A nanobody against a bacterial nucleotidyltransferase domain protein

A phenylalanine, one helical turn from a glutamate, marks this site on a bacterial nucleotidyltransferase domain-containing protein. Around it lie loops, strands bearing aspartates and a leucine, and helices that present arginine and lysine. The binder is a nanobody, numbered sequentially along its chain, and every swap is made in it. All structures and changes in binding here come from computation, not experiment.

Target: MENKNYILNTAKLIITEEVEKAGYKTEAIYLFGSRARGDYKEDSDWDFYVVVDKNMERDTKIRVSGDIRRGLRNKLRISSDILIQPLNIVNERKKQSGYVAYFALKEGLAV

Starting nanobody: EVQLVESGGGLVQAGGSLRLSCVASGITFNLLAAAWYRQPPGNERDWVATIFGRTTYYADSVKGRFTVSRDNAKNTLYLQMNSLEPEDTATYYCWDQLDDIWGQGTLVTVSS

Predicted structure:
Amino acid sequence: MENKNYILNTAKLIITEEVEKAGYKTEAIYLFGSRARGDYKEDSDWDFYVVVDKNMERDTKIRVSGDIRRGLRNKLRISSDILIQPLNIVNERKKQSGYVAYFALKEGLAV
Amino acid sequence: EVQLVESGGGLVQAGGSLRLSCVASGITFNLLAAAWYRQPPGNERDWVATIFGRTTYYADSVKGRFTVSRDNAKNTLYLQMNSLEPEDTATYYCWDQLDDIWGQGTLVTVSS
């Protein structure tokens, strides 16, 4: 648990920094998947759902997600998957099963 | 431009199996966040399965019978459907959540 807290706190800083460098505000971050459920293997990915203030253009989303993944690998030695979505889309989708937003908010841990 | 093309649908007897494919073309995230939905005749579109990275989720009605998977080398999403029942009859759609793009659908008919 202590190592997990260090990983999550450091990931929050890296994610927030990359989002803000791109001109966006981080509204929320959720860890989900096996790392949130506790049924992970040592080499399991860390899945992060990143809620931002406004729509991020596709090319920017690709670059920012890539920069976050590289930052997490370099600093923490973890493999990750990053999904970035604006708050309005998250609010629309969070109540309906099938959307990643639904599972991330239902089973995820706020970071 | 991203396009999704489903295939593998057809007529199958109850208890049978089918594997659906969804091939993504154009510039894509390799179907990182993708899903299968289905629309039974005369009904609303229903969620079937979701995949994000290596994490999968299933609707209760298909758990244990259907498996979603992805082949990154082929940029293809699969839905393996086993123990098919007549109520599985529907047009099956692939959806790329990152680009918010749907395929055209592939019809699955399960007969008694």

Trial 1. I27Y in CDR1 and Y57L in CDR2 enter the starting design, the first parent sequence. The backbone of I27 hydrogen-bonds to target R58, while Y57 rests on target F103 and hydrogen-bonds to E107. Predicted affinity is much lower. Y27 finds no steady partner and L57 retains only F103, so either lost hydrogen bond could contribute.

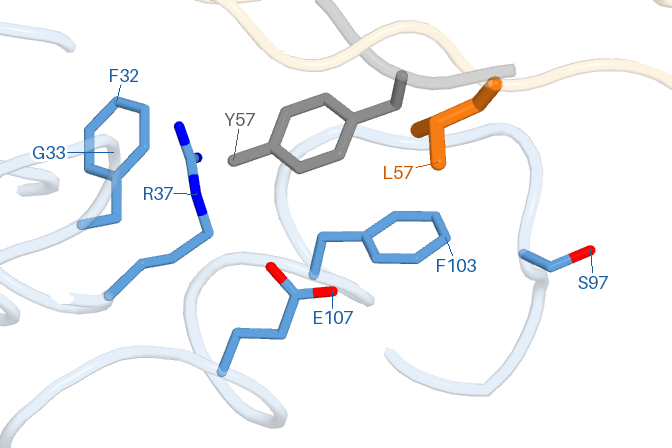
Y57L near target F103 and E107, with the old side chain gray, the new one orange and target residues blue. Dashes in these pictures mark polar contacts in a single prediction; the text goes by what most predictions agree on, which may be fewer bonds.

Trial 2. F29A in CDR1 and L98D in CDR3 replace residues lying against target I62 and L83, respectively. The modelled interaction gets stronger, and both swaps join the parent sequence. D98 keeps L83 and gains a salt bridge and backbone hydrogen bond to target K61. A29 makes little contact, but binder T28 now engages target R58 and I62. Charge pairing, a resettled CDR1 or both may explain the gain.

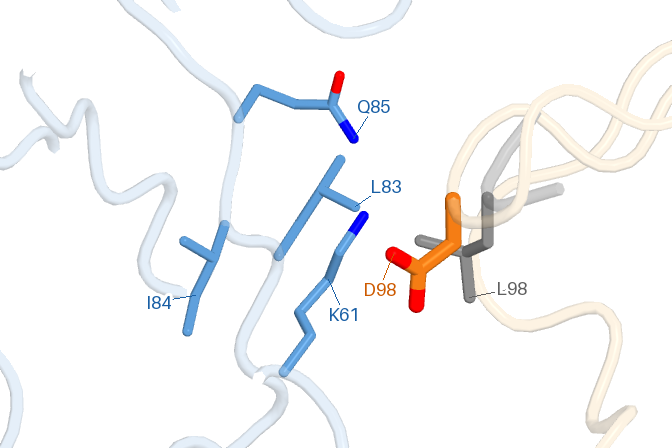
L98D with target K61 and L83.

Trial 3. I27W and Y57V alter the residues that hydrogen-bond to target R58 and E107. The pair is computed to be unfavorable. W27 only grazes R58, and V57 touches F103 but has no polar group to offer E107. Their separate costs are unknown.

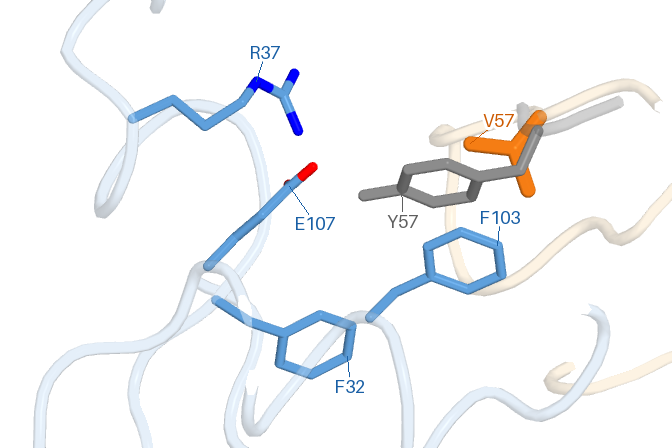
Y57V with target F103 and E107.

Trial 4. A29S adds a hydroxyl to a residue that just brushes target R58. Predicted affinity is essentially unchanged, and the parent sequence stays. Serine is equally peripheral, so its hydroxyl apparently has little to do.

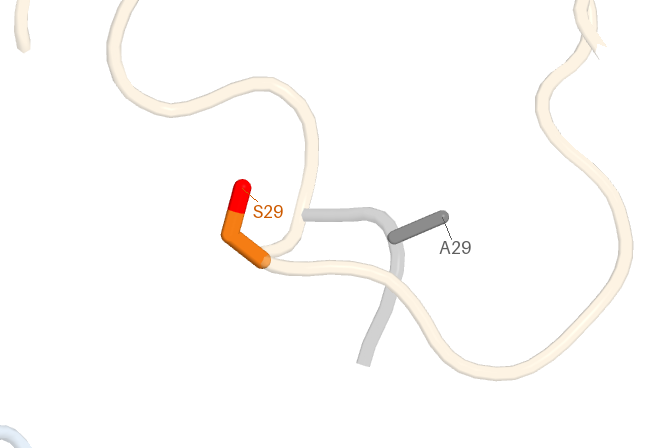
A29S, with the old binder laid onto the new pose and no target residue close enough to draw.

Trial 5. A29V and L32D both fall in CDR1, where A29 skims target R58 and L32 leans on target D81. By the model, this variant is less likely to bind. V29 remains marginal, while D32 puts a negative charge beside D81, making repulsion a plausible cause. Binder F52 also loses touch with target V100.

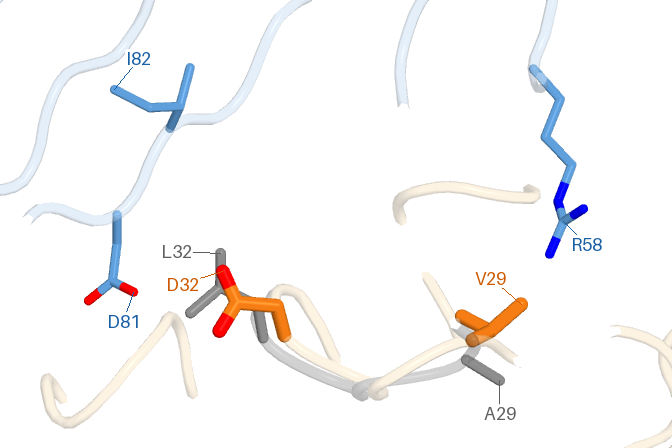
L32D and A29V with target R58, D81 and I82.

Trial 6. Y57T alone replaces the tyrosine spanning target F103 and E107. The modelled interaction gets weaker. Threonine still meets F103, but its hydroxyl makes no bond to E107, probably because the side chain is too short.

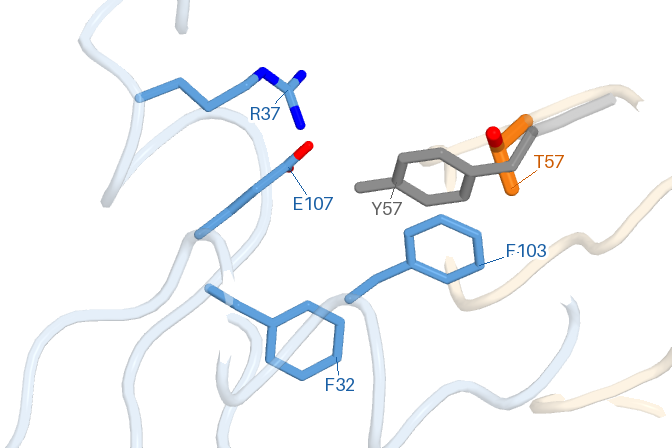
Y57T with target F103 and E107.

Trial 7. G53A adds a methyl group in CDR2, where glycine scarcely reaches target D81. The swap is computed to be favorable and enters the parent sequence. A53 sits against D81, and binder T55 gains contact with target F32, although binder F52 leaves target D47. The methyl may fill a small gap or steady the loop.

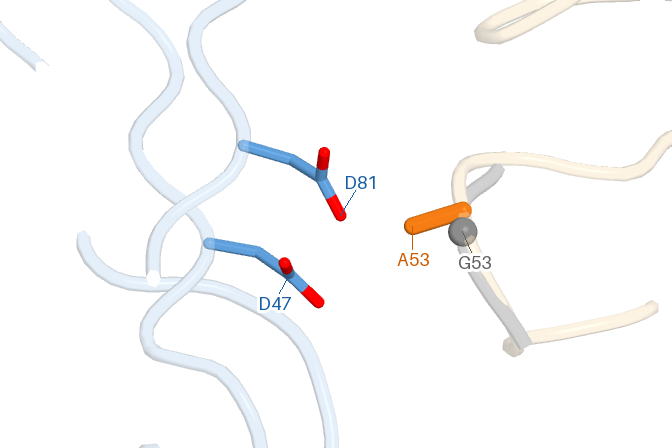
G53A with target D47 and D81.

Trial 8. A29F restores the original CDR1 residue near target R58, and F52H changes a CDR2 ring nestled among target F32, L83 and V100. Predicted affinity falls sharply. H52 trades V100 for D47, while F29 hardly engages and its neighbors lose contacts with target R58 and I62. A polar ring may suit the hydrophobic patch poorly, but crowding in CDR1 could also be responsible.

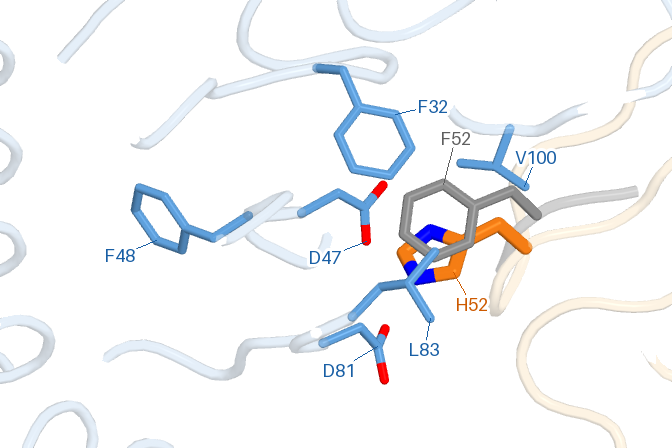
F52H with target F32, D47, L83 and V100.

Trial 9. Q97Y and D100E modify CDR3. Q97 lies against target Y99 and V100 and hydrogen-bonds to the backbone of G98 and V100, while D100 forms a salt bridge with target R93. The modelled interaction gets much weaker. Both new residues preserve these contacts, but binder W95 loses target R93 and Y99, and binder T50 loses target F103. The bulky tyrosine may displace neighboring side chains.

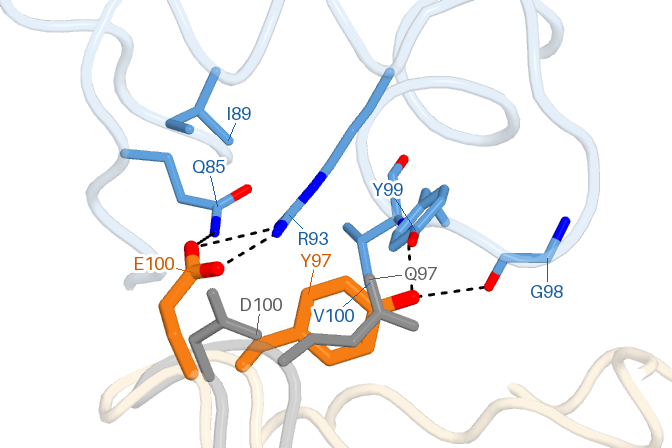
Q97Y and D100E with target R93, G98, Y99 and V100.

Trial 10. T28D and L32Y change CDR1, where T28 hydrogen-bonds to target R58 and touches I62, and L32 contacts target D81. The combination is computed to be unfavorable. D28 keeps I62 and bonds to R58 through its backbone, without a salt bridge. Y32 barely meets D81, and binder T55 and Y57 lose target F32, suggesting a less snug fit overall.

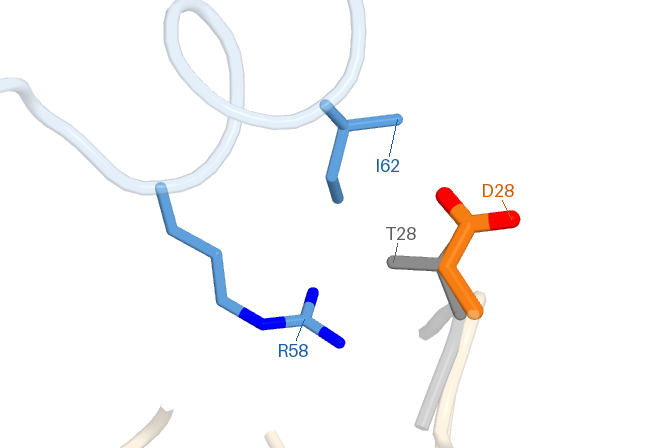
T28D with target R58 and I62.

Trial 11. Y57A removes the ring that now contacts target F32, F103 and E107. The variant is far less likely to bind, by the model. Alanine retains only F103, and binder T55 also loses target F32. Giving up both the ring's surface and its hydrogen bond probably accounts for the large effect.

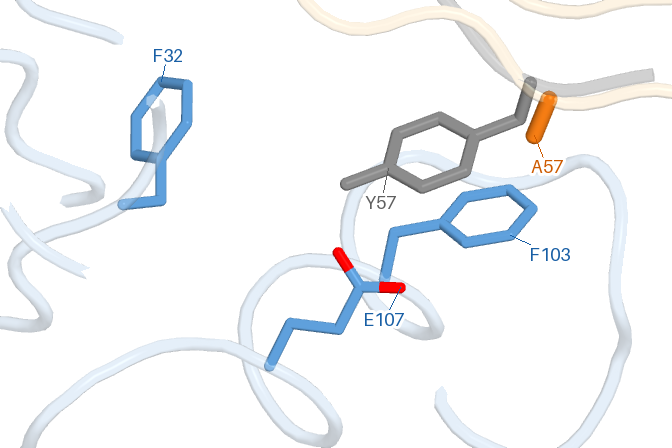
Y57A with target F32, F103 and E107.

Trial 12. Y57F removes the hydroxyl bonded to target E107, and D99T replaces a CDR3 aspartate paired with target R58. Predicted affinity is lower. F57 still lies against target F32 and F103 but loses E107, and T99 has no lasting contact. Two polar interactions vanish together, so the cost cannot be assigned to one.

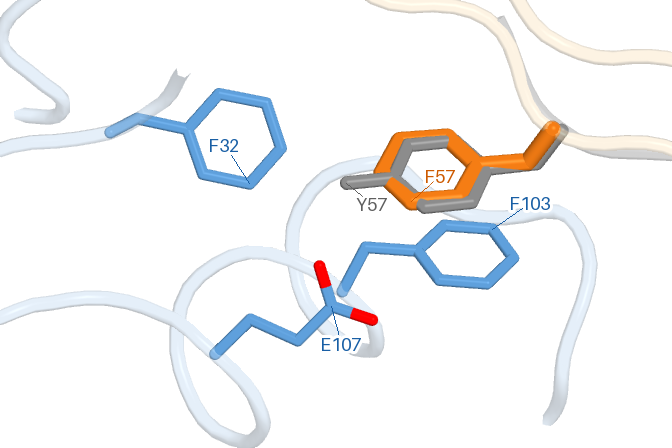
Y57F with target F32, F103 and E107.

Trial 13. L32I and D100E alter residues that respectively touch target D81 and form a salt bridge with target R93. The modelled interaction is about as strong as before, and neither swap is kept. Both contacts survive. This apparent tolerance of E100 points to Q97Y as the likelier cause of the loss in trial 9.

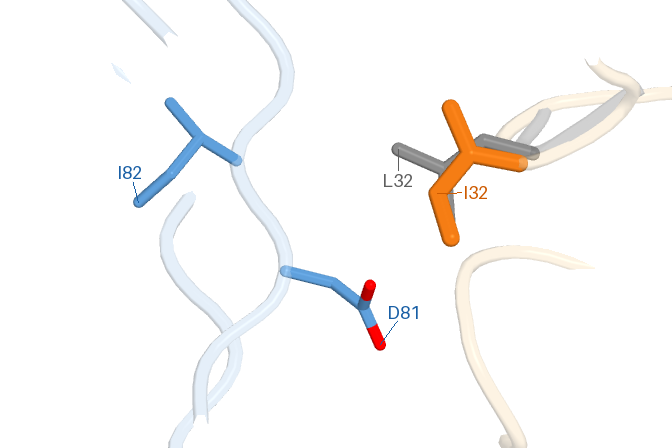
L32I with target D81 and I82.

Trial 14. T50N accompanies Y57L in CDR2. T50 hydrogen-bonds to the backbone of target G98 and touches F103, while Y57 spans target F32, F103 and E107. The pair is computed to be strongly unfavorable. No reliable binding arrangement emerges, so contacts cannot explain the result.

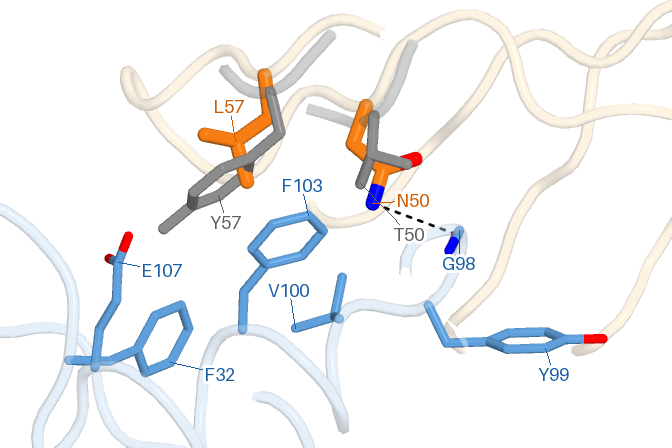
T50N and Y57L with target F32, G98, F103 and E107.

Trial 15. Y57H puts a different ring in place of the one touching target F32 and F103 and bonded to E107. Predicted affinity holds roughly level, and the parent sequence keeps tyrosine. Histidine loses F32 but preserves both F103 and the hydrogen bond to E107. A ring with a suitably placed donor seems to be enough.

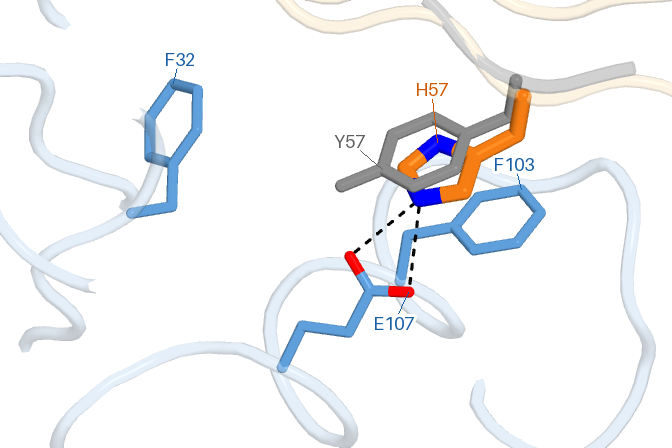
Y57H with target F32, F103 and E107.

Trial 16. Y57M substitutes a flexible chain for the tyrosine facing target F32, F103 and E107. By the model, binding becomes less likely. Methionine reaches both phenylalanines but cannot donate a hydrogen bond to E107, and binder T50 and Q97 each lose a contact. Hydrophobic contact alone appears insufficient here.

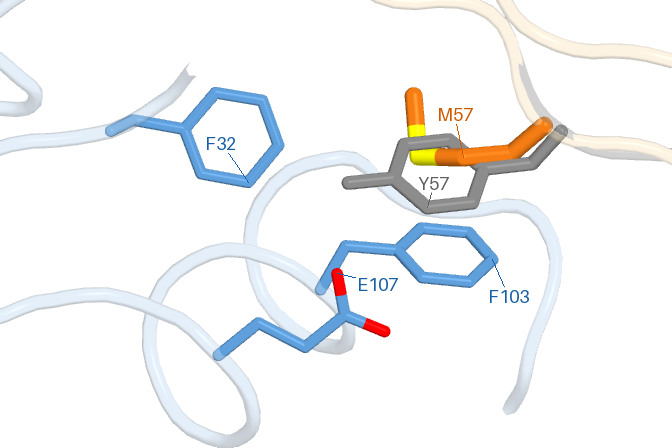
Y57M with target F32, F103 and E107.

Trial 17. L32I, at the contact with target D81, is combined with Y57D, at the contact with target F32, F103 and E107. Predicted affinity is far lower. I32 keeps D81, whereas D57 retains only F103. Since L32I appeared harmless in trial 13, the likelier cause is the aspartate, which lacks a ring and shares the charge of E107.

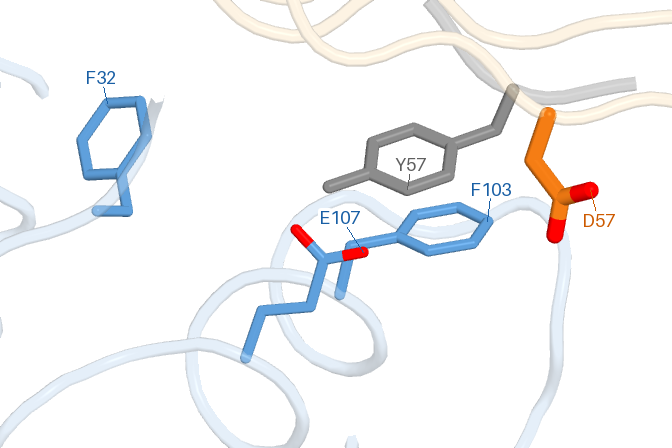
Y57D with target F32, F103 and E107.

Trial 18. Q97D and D100N move a negative charge within CDR3. Q97 engages the target's G98–V100 loop, and D100 pairs with target R93. The modelled interaction gets stronger, and both swaps are kept. D97 takes over the R93 salt bridge, adds hydrogen bonds to target Q85 and holds V100, while giving up G98 and Y99. N100 only brushes R93. The charge may be better placed at 97, though neither swap is tested alone.

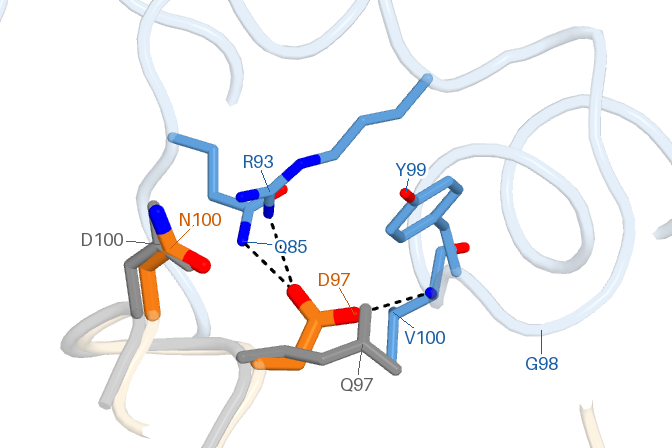
Q97D and D100N with target Q85, R93 and V100.

The best design carries F29A, G53A, Q97D, L98D and D100N. Its predicted affinity is much higher than that of the starting nanobody, and its interface is modelled with confidence.

Final nanobody: EVQLVESGGGLVQAGGSLRLSCVASGITANLLAAAWYRQPPGNERDWVATIFARTTYYADSVKGRFTVSRDNAKNTLYLQMNSLEPEDTATYYCWDDDDNIWGQGTLVTVSS

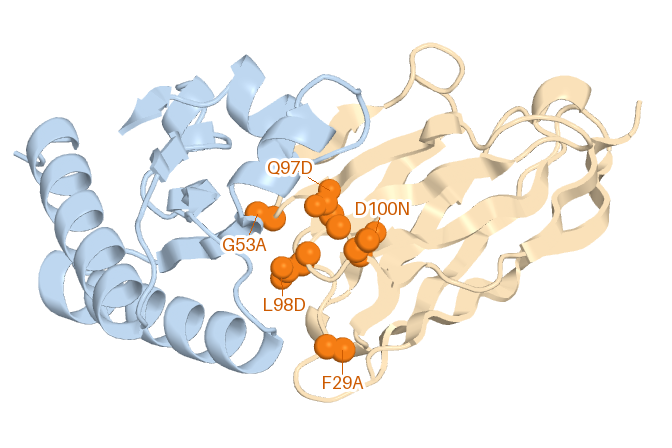
The final complex, with the target pale blue, the binder pale orange and side chains that differ from the start as orange spheres.

For this target, the predictions favor a ring at binder position 57 that can lie on target F103 and donate a hydrogen bond to E107, as tyrosine and histidine do. They favor aspartates at binder 97, 98 and 99, facing target R93, K61 and R58, although the evidence comes from paired swaps. Near target D81, alanine is preferred to glycine at binder 53, and leucine or isoleucine fits at 32. Binder 29 can stay small.

The rest of the modelled interface rests on binder F52 in the target's F32, L83 and V100 patch, W47 and T50 beside target G98 and F103, W95 against target R93 and Y99, and I27 and T28 at target R58. The predictions argue against short or purely hydrophobic side chains at binder 57 and, less directly, against acids facing target D81 or E107, a polar ring at binder 52, and a bulky one at 97.